The target is an OmpA-like domain-containing protein from Gammaproteobacteria.

Target sequence: MKYLFLLILIFSISVFAKESSPWSNIKVIQSYPDYGGGDVILTLDSSSSICKGFWLKKDSPGQETTFSMLLSAYHSKTKIKVWGHTDDSSKWPGSVKHFCRIYTVAYL

Starting binder sequence: SPEEEDREIKEAKLKMRIAIRILRRMFPDDPEARRMLNRLERMVRKASNEDSANRAVRELKRIALFLMARDLAREAQQ

This is the structural model for those sequences.
């Protein structure tokens, strides 16, 4: 096949399985004390293309720091940007909606 | 890490430049392909973050599939 090498090359270009949100206030933040061992989910007032929400995995090394930033932003009405992993294995298993696992959170 | 992300963007841009060079060789003297590949090359050059790099990758895939499909359709009509 004369296109084989080109197809292999093009589909080997996997730049990023991440998506960033617009700068937005947190609409909902919700804690599940038992599910996932303590998962937290959130949605923003402004949605992303793929990530309809985000989730913070309880056993993430930075879980406590990240949760503190999310809670503070919710309380203070501070706009944040959230990057989420967009691959299917990073979806929150607790919903059919695409909640992306948090990669990082930033204040403006 | 920011250093890892920058390296990944540079590697993706290099791979895209190689793919563009291959596509130019496969479609010589083809004004439509040249226009599309010139636009894509500008997108690749300007790509500087995950969002702009992902846009360039998607456009490369779109252009490559378009040119291949067009080529196969032309051969089927011969």
């Amino acid at each position: 096949m004369k296109y084989l090498f080109l197809l292999i090359l093009i589909f080997s270009i996997s730049v990023f399985a991440k998506e960033s949100s617009p700068w937005s206030n947190i609409k909902v933040i919700q804690s599940y004390p038992d599910y996932g061992g303590g998962d937290v989910i959130l949605t923003l007032d402004s949605s992303s293309s793929i990530c309809k929400g985000f989730w913070l995995k309880k056993d993430s090394p930075g879980q406590e720091t990240t949760f503190s930033m999310l809670l503070s932003a919710y309380h203070s009405k501070t706009k944040i940007k959230v990057w989420g992993h967009t691959d299917d294995s990073s979806k929150w298993p607790g919903s059919v909606k695409h909640f992306c696992r948090i990669y990082t959170v930033a204040y403006l | 890490s920011p250093e890892e992300e920058d390296r990944e963007i540079k590697e993706a841009k290099l791979k895209m430049r190689i793919a563009i060079r291959i596509l130019r060789r496969m479609f010589p003297d083809d004004p439509e392909a040249r226009r599309m590949l010139n636009r894509l090359e500008r997108m690749v050059r300007k790509a500087s973050n995950e969002d702009s790099a992902n846009r360039a990758v998607r456009e490369l895939k779109r252009i490559a599939l378009f040119l291949m499909a067009r080529d196969l359709a032309r051969e089927a009509q011969q």

All structures and binding effects described here are computed predictions, not measurements.

## Design 1: positions 68 and 72

I'd call M68L with L72I neutral for predicted binding, so the starting design remains the reference against which we compare. Both positions lie in the binder's third helix. Met68 rests against target Tyr3 and Leu7, whereas Leu68 meets Tyr3 and Leu6. Ile72 keeps the contact that Leu72 makes with Tyr3. This greasy patch apparently accepts similar hydrophobic side chains.

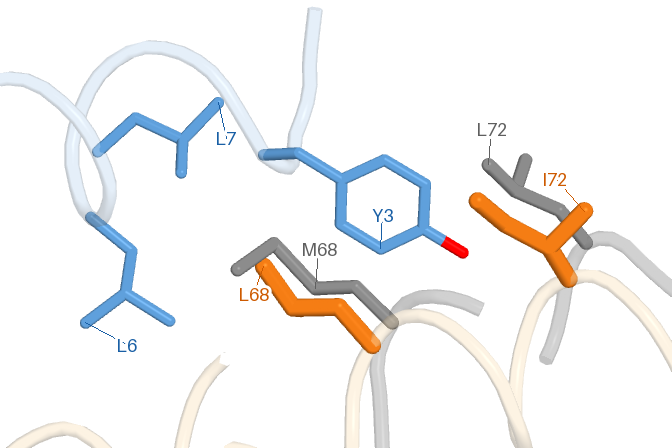
M68L and L72I beside target Tyr3, Leu6 and Leu7, with old side chains gray, new ones orange and target residues blue. Throughout, dashed lines are the polar contacts of just the one model drawn; the text follows the consensus of the predictions, so the two can differ.

## Design 2: positions 68 and 71

Judged against the reference, M68L with D71I diminishes predicted binding. The variant has no reliable placement on the target. In the reference, binder Asp71 forms a salt bridge with target Lys2 and a hydrogen bond with Tyr3, and isoleucine can make neither. Since Design 1 tolerates M68L, losing the aspartate is the likelier cause.

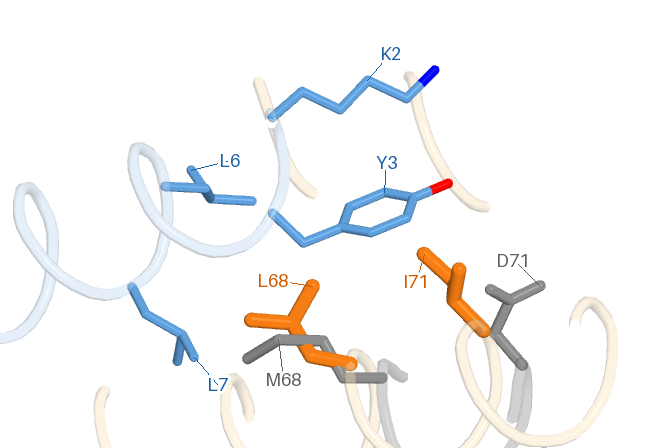
M68L and D71I with target Lys2, Tyr3, Leu6 and Leu7.

## Design 3: positions 26, 27 and 61

Together, M26L, F27Y and K61Q are predicted to disfavor binding. In the reference, Met26 in helix 1 leans on target Tyr3, Phe27 in the following loop grazes it, and Lys61 in helix 3 lies against target Ile10. The variant's binding geometry is uncertain, so contacts cannot tell us which substitution is responsible.

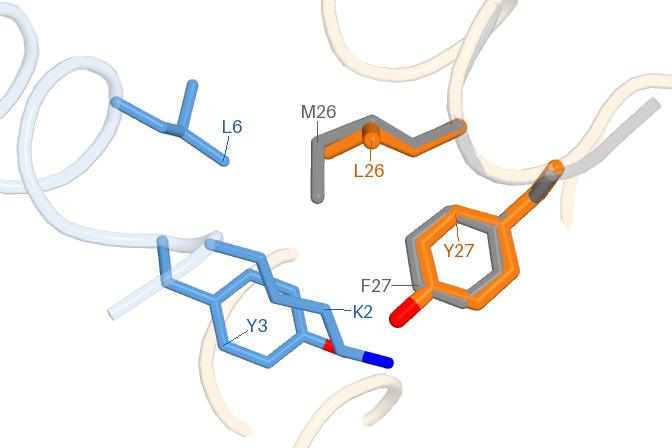
M26L and F27Y laid onto the earlier design's pose, with target Lys2, Tyr3 and Leu6.

## Design 4: positions 8, 53 and 68

I'd call the combination of E8I, A53M and M68Y a loser for predicted binding. Binder Glu8 and Ala53 originally flank target Phe16, while Met68 covers target Tyr3 and Leu7. Larger side chains at 53 and 68 could crowd these sites, but no dependable model of the complex emerges to test that idea.

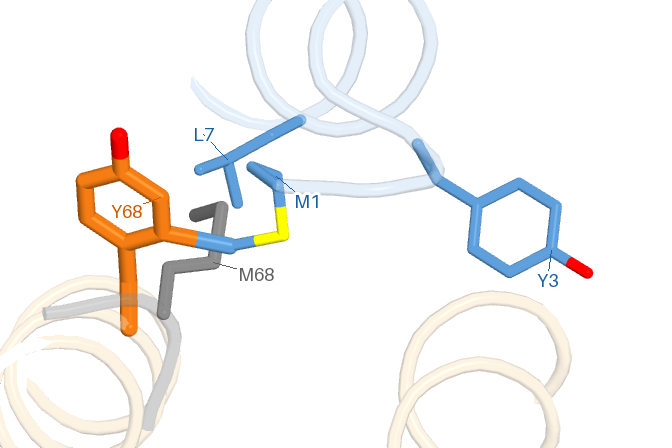
M68Y with target Met1, Tyr3 and Leu7.

## Design 5: position 60

Relative to the reference, L60Q is expected to weaken binding. Leu60 in helix 3 only brushes target Ile13, yet the variant cannot be placed with confidence. So marginal a contact does not explain the result. Glutamine may disturb how the binder's own helices fit together.

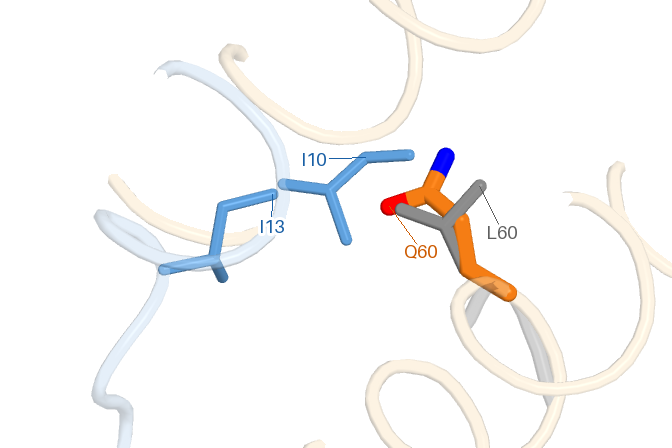
L60Q laid onto the earlier design's pose, with target Ile10 and Ile13.

## Design 6: positions 12 and 50

A12I and E50M together have a neutral influence on predicted binding. In helix 1, Ala12 touches target Val15, whereas Ile12 touches Phe16. In helix 3, Met50 gives up glutamate's salt bridge to target Lys18, but stays against Phe16 and Lys18 and reaches Tyr103. Elsewhere, binder Asn54 meets target Val15, and Lys61 hydrogen-bonds to the backbone of target Ile13. The gains may simply offset the lost charge pair.

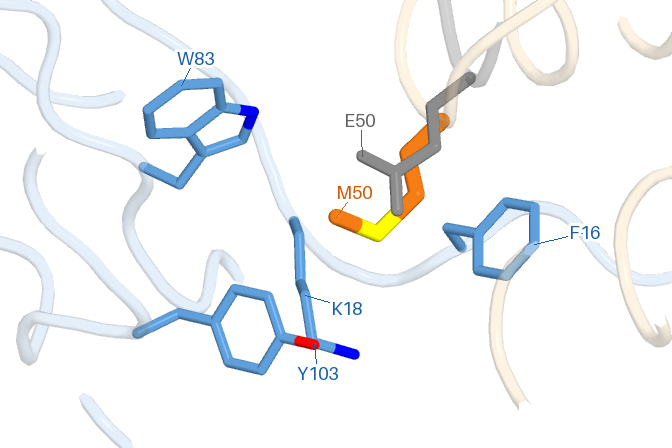
E50M with target Phe16, Lys18, Trp83 and Tyr103.

## Design 7: positions 15, 19 and 23

I'd expect K15A, A19W and L23Y together to be a loser for binding. In the reference, these helix 1 positions follow the target's helix: Lys15 against Ile13, Ala19 just within reach of Leu6 and Leu9, and Leu23 against Leu6. The variant finds no convincing arrangement. Two added aromatic rings may be too bulky here, although shortening Lys15 could also matter.

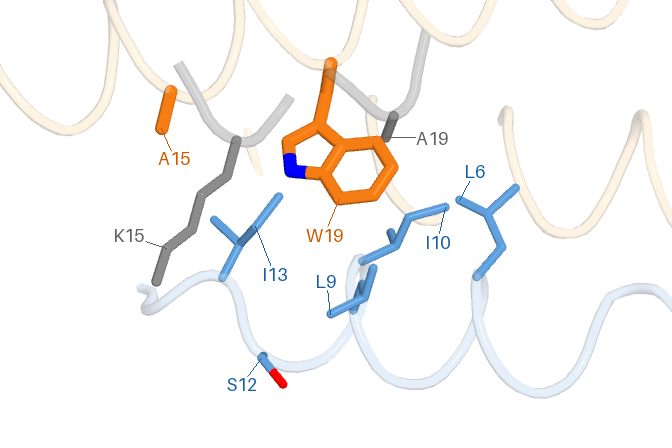
A19W and K15A with target Leu6, Leu9, Ile10, Ser12 and Ile13.

## Design 8: position 75

Against the reference, E75D leaves predicted binding essentially unchanged. Near the end of helix 3, either acid forms a salt bridge with target Lys2. Aspartate is shorter by a methylene group, and the flexible lysine can presumably make up the distance.

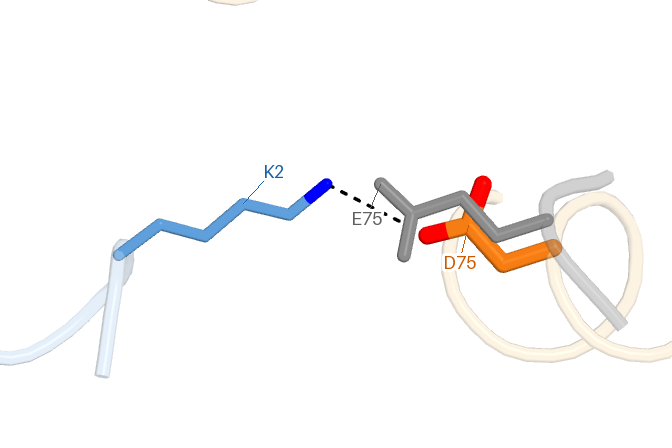
E75D with target Lys2.

## Design 9: positions 50, 53 and 61

E50L, A53L and K61I, all in helix 3, are jointly predicted to be neutral for binding. Leu50 still touches target Lys18 but loses the salt bridge and the contact with Phe16. Leu53 and binder Ile9 also lose hold of Phe16, and Ile61 only skims target Ile10 and Ser14. The thinner contacts do not explain the unchanged outcome, but notice that adding hydrophobic residues need not add hydrophobic contact.

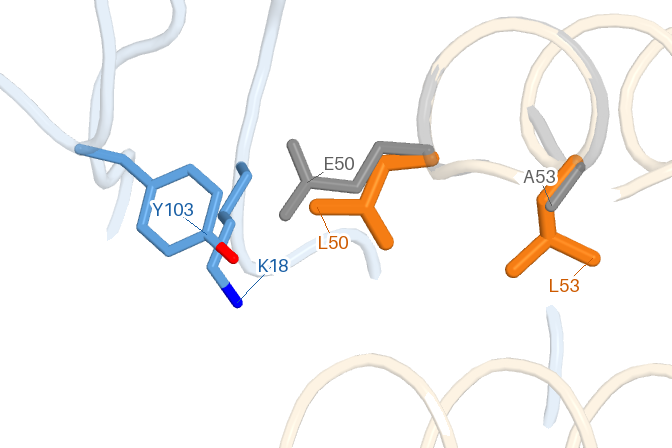
E50L and A53L with target Lys18 and Tyr103, the old binder laid onto the new pose.

## Design 10: positions 8 and 22

I'd call E8K with I22L neutral for modelled binding. Despite the reversed charge, Lys8 lies against target Phe16 as Glu8 does, probably because both offer a hydrocarbon stem to the ring. Farther along helix 1, Leu22 keeps isoleucine's contact with target Phe5 and drops the one with Leu6, at no evident cost.

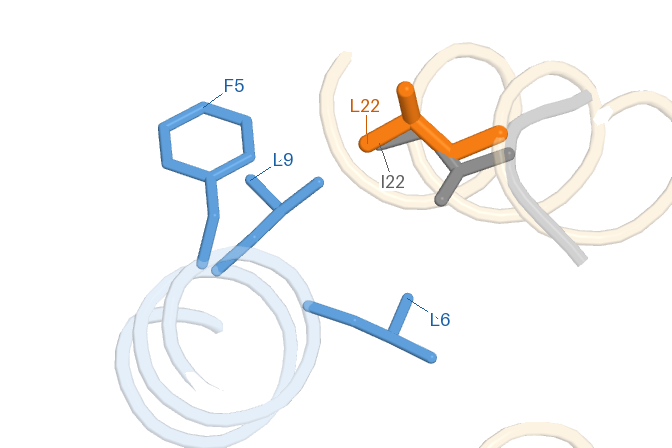
I22L with target Phe5, Leu6 and Leu9.

## Design 11: positions 27, 60 and 61

Compared with the reference, F27W, L60Y and K61Y together lower predicted binding. The original Phe27 and Leu60 only graze target Tyr3 and Ile13, respectively, and Lys61 rests on target Ile10. With large aromatics at all three positions, the binder's placement becomes unreliable. Crowding is plausible, but we cannot assign it to any one ring.

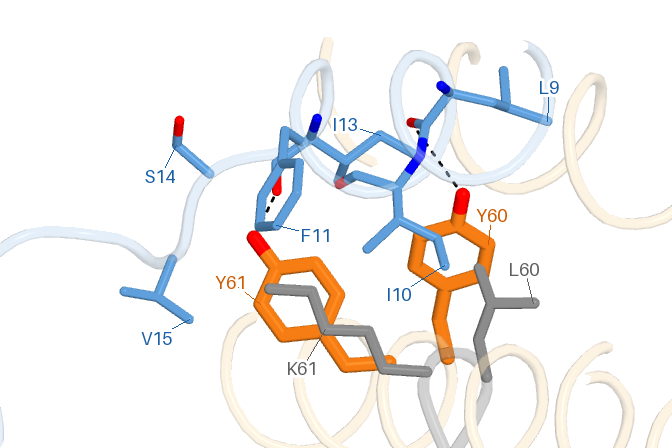
K61Y and L60Y with target Leu9, Ile10, Phe11, Ile13, Ser14 and Val15.

## Design 12: position 50

E50Y, in helix 3, is predicted to favor binding, and this design becomes the reference. Tyr50 sacrifices the salt bridge to target Lys18 but remains against Phe16 and Lys18 and extends to Trp83. Its broad ring probably suits these aromatic neighbors and the lysine's stem. Neither the methionine nor the leucine tried here reaches Trp83.

Helix 1 adjusts too. Binder Pro2 meets target Trp83, and Glu4 gains a salt bridge to Lys18 and a hydrogen bond to Tyr103, while Glu5 releases Tyr103 and Ile9 leaves Phe16. Lys18 thus still has an acidic partner.

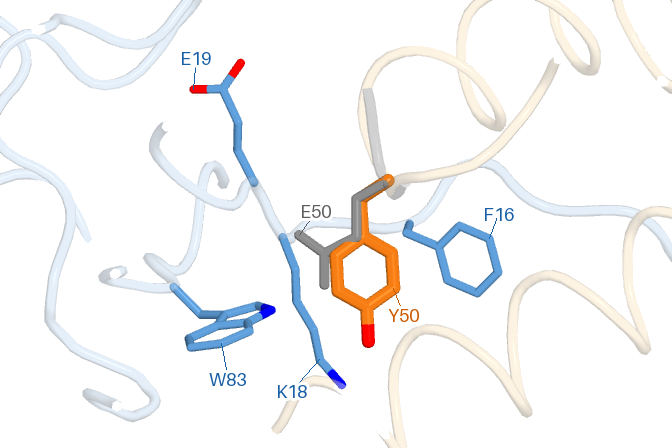
E50Y with target Phe16, Lys18, Glu19 and Trp83, the old binder laid onto the new pose.

## Design 13: position 65

I'd call L65K neutral for predicted binding. Leu65 in helix 3 lies at the fringe of target Leu7, and Lys65 makes no lasting contact. Binder Ala64 also loses target Ile10, and Met68 loses Leu6. Position 65 seems peripheral enough here to accept a charge.

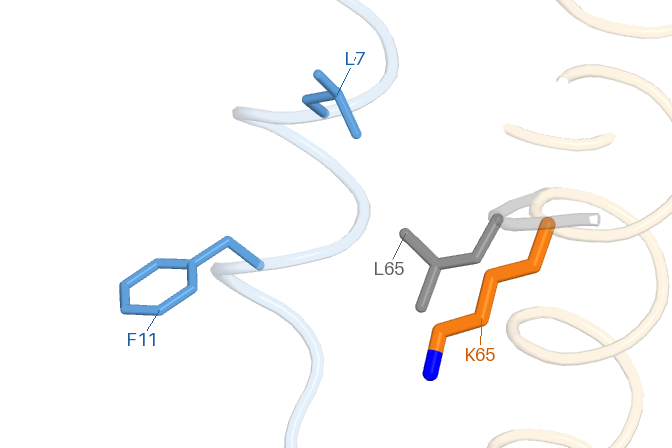
L65K with target Leu7 and Phe11.

## Design 14: position 19

Judged against the reference, A19Q makes no appreciable difference to predicted binding. Gln19 keeps alanine's contact with target Leu9 and adds a hydrogen bond to its backbone. Contact with target Ile13 passes from binder Lys15 to Lys61. A new hydrogen bond need not help, perhaps because its partners must first give up bonds to water.

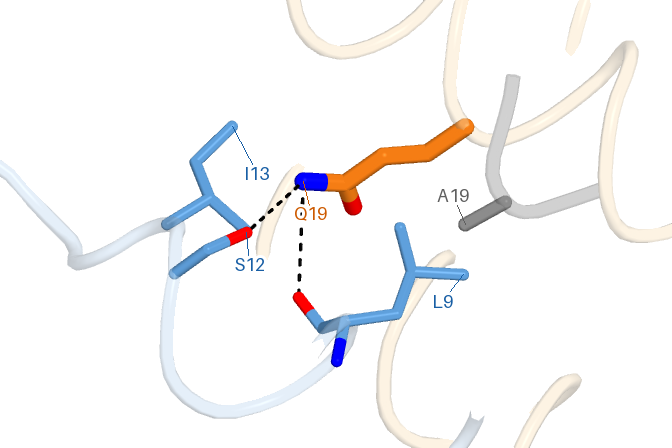
A19Q with target Leu9, Ser12 and Ile13.

## Design 15: positions 2 and 68

P2E and M68I together favor binding in the prediction, and both carry forward into the new reference. At the start of helix 1, Glu2 keeps proline's contact with target Trp83 and adds Lys81, where its negative charge may be welcome, although no salt bridge appears. Ile68 holds target Tyr3 and Leu7 but lets go of Leu6. Binder Ile18 picks up target Leu9, while Ala64 loses Ile10. Neither substitution is tested alone, so the credit belongs to the pair.

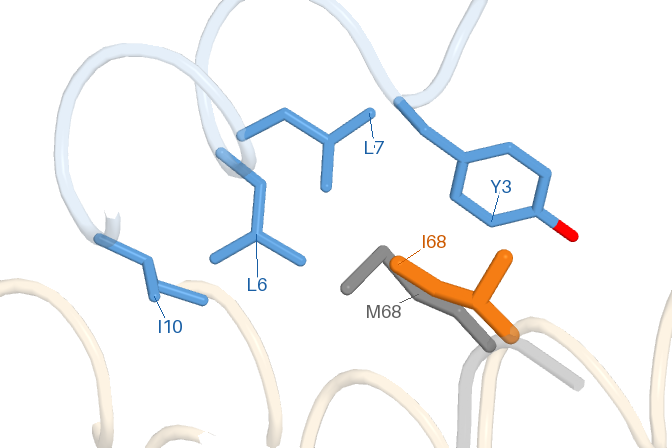
M68I with target Tyr3, Leu6, Leu7 and Ile10.

## Design 16: position 50

I'd call Y50E a loser for predicted binding, by a large margin. In the reference, Tyr50 spans target Phe16, Lys18, Glu19 and Trp83 and hydrogen-bonds to Lys18. Glutamate restores the salt bridge and still touches Phe16, but reaches neither Glu19 nor Trp83. Helix 1 loosens as well: binder Glu2 leaves Trp83, and Glu4 and Glu5 lose their hydrogen bonds to target Tyr103 and Ser20. The ring appears to support a whole network, so Tyr50 stays.

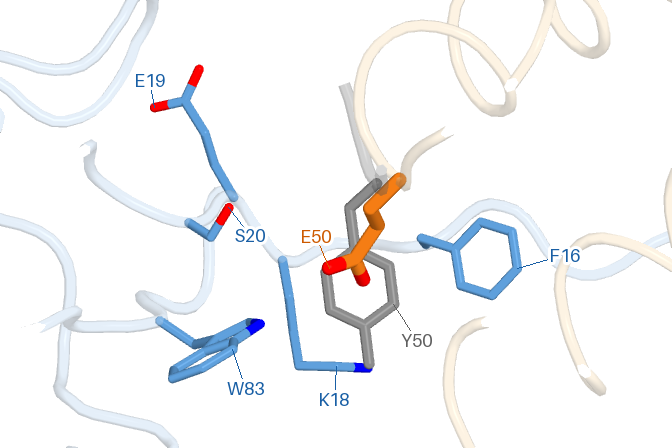
Y50E with target Phe16, Lys18, Glu19, Ser20 and Trp83.

## Design 17: positions 57, 60 and 61

Set against the reference, V57I, L60T and K61R together improve predicted binding, and all three carry forward. Val57 touches target Ile13 and Val15, and the larger Ile57 adds Ser14 and Phe16. Lys61 rests on target Ile10 and hydrogen-bonds to the Ile13 backbone. Arg61 bonds to both backbones and lies against Phe11, plausibly because its guanidinium group can serve neighboring carbonyls. Thr60 merely skims Ile10.

Binder Ala64 and Leu65 also gain target Ile10, and Lys15 gains Leu9, while Met16, Ala19 and Met26 lose contacts along the target's helix. The benefit cannot be divided among the substitutions, but Thr60 shows that a polar residue can be acceptable where Gln60 fares poorly.

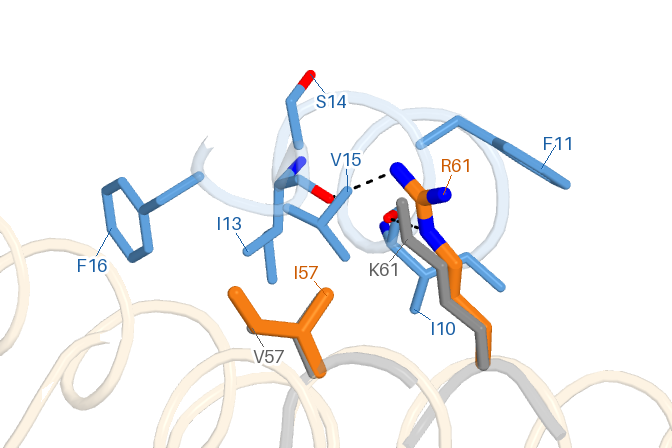
V57I and K61R with target Ile10, Phe11, Ile13, Ser14, Val15 and Phe16.

## Design 18: positions 58 and 64

R58L with A64G, both in helix 3, has a neutral influence on computed binding. Leu58 touches target Val15 just as Arg58 does, while Gly64, lacking alanine's methyl group, keeps only faint contact with Ile10. Binder Arg61 and Leu65 also lose their links to Ile10, and target Leu9 exchanges binder Lys15 for Ala19. These losses appear tolerable in this combination.

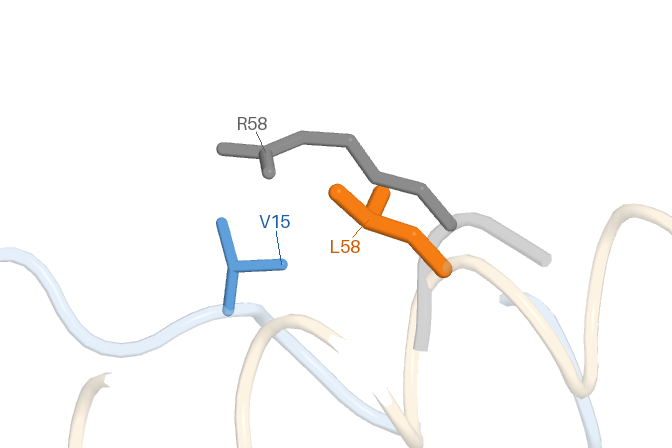
R58L with target Val15.

## Design 19: positions 4 and 8

I'd call E4A with E8P a loser for predicted binding. In the reference, both glutamates form salt bridges with target Lys18, and Glu4 also hydrogen-bonds to Tyr103. Ala4 makes no persistent contact, and Pro8 keeps only the contact with Phe16. Binder Ile9 regains Phe16, but Glu5 loses its bond to target Ser20 and Tyr50 leaves Glu19. Stripping Lys18 of its acidic partners is a likely cause, and proline may also distort helix 1.

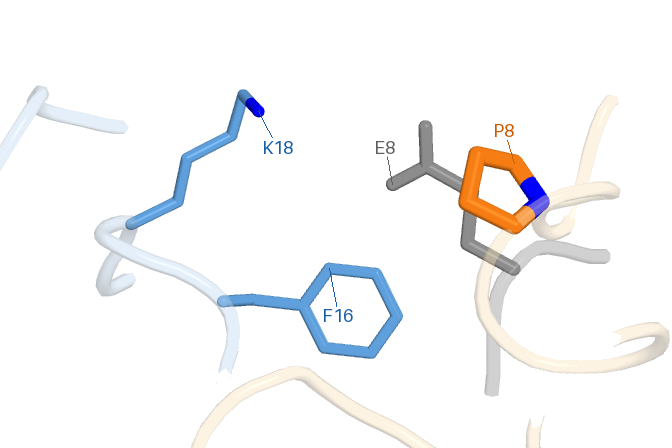
E8P with target Phe16 and Lys18.

## What the target wants

The best design overall is Design 17, which carries P2E, E50Y, V57I, L60T, K61R and M68I. Its interface is modelled with confidence, and its predicted binding is far better than that of the starting design.

Final binder sequence: SEEEEDREIKEAKLKMRIAIRILRRMFPDDPEARRMLNRLERMVRKASNYDSANRAIRETRRIALFLIARDLAREAQQ

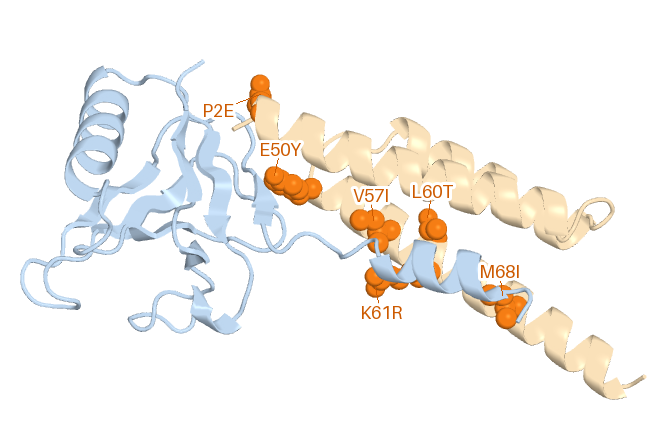
The whole final complex, with the target pale blue, the binder pale orange and side chains that differ from the start as orange spheres.

At the target's strands, the predictions favor tyrosine at binder position 50, against target Phe16, Lys18 and Trp83. This is the best-supported choice, since it is tested alone in both directions. Around it they favor acids: Glu4 and Glu8 toward target Lys18, Glu5 toward Ser20 and Trp83, and Glu2 near Lys81.

From target Ile10 to Phe16, they favor Ile57, Thr60 and Arg61 as a set, combining hydrophobic cover with hydrogen bonds to the backbone, which binder Asn54 also supplies. Along the target's N-terminal helix, they favor moderately sized hydrophobic side chains at binder positions 18, 22, 23, 26, 68 and 72. Asp71 and either acid at 75 complement target Lys2.

The predictions argue against glutamate at 50 and glutamine at 60. Less directly, because these changes come in groups, they discourage removing the acid at 71, combining Ala4 with Pro8, and loading bulky aromatics into positions 19, 23, 27, 60, 61 and 68, which face the target's helix.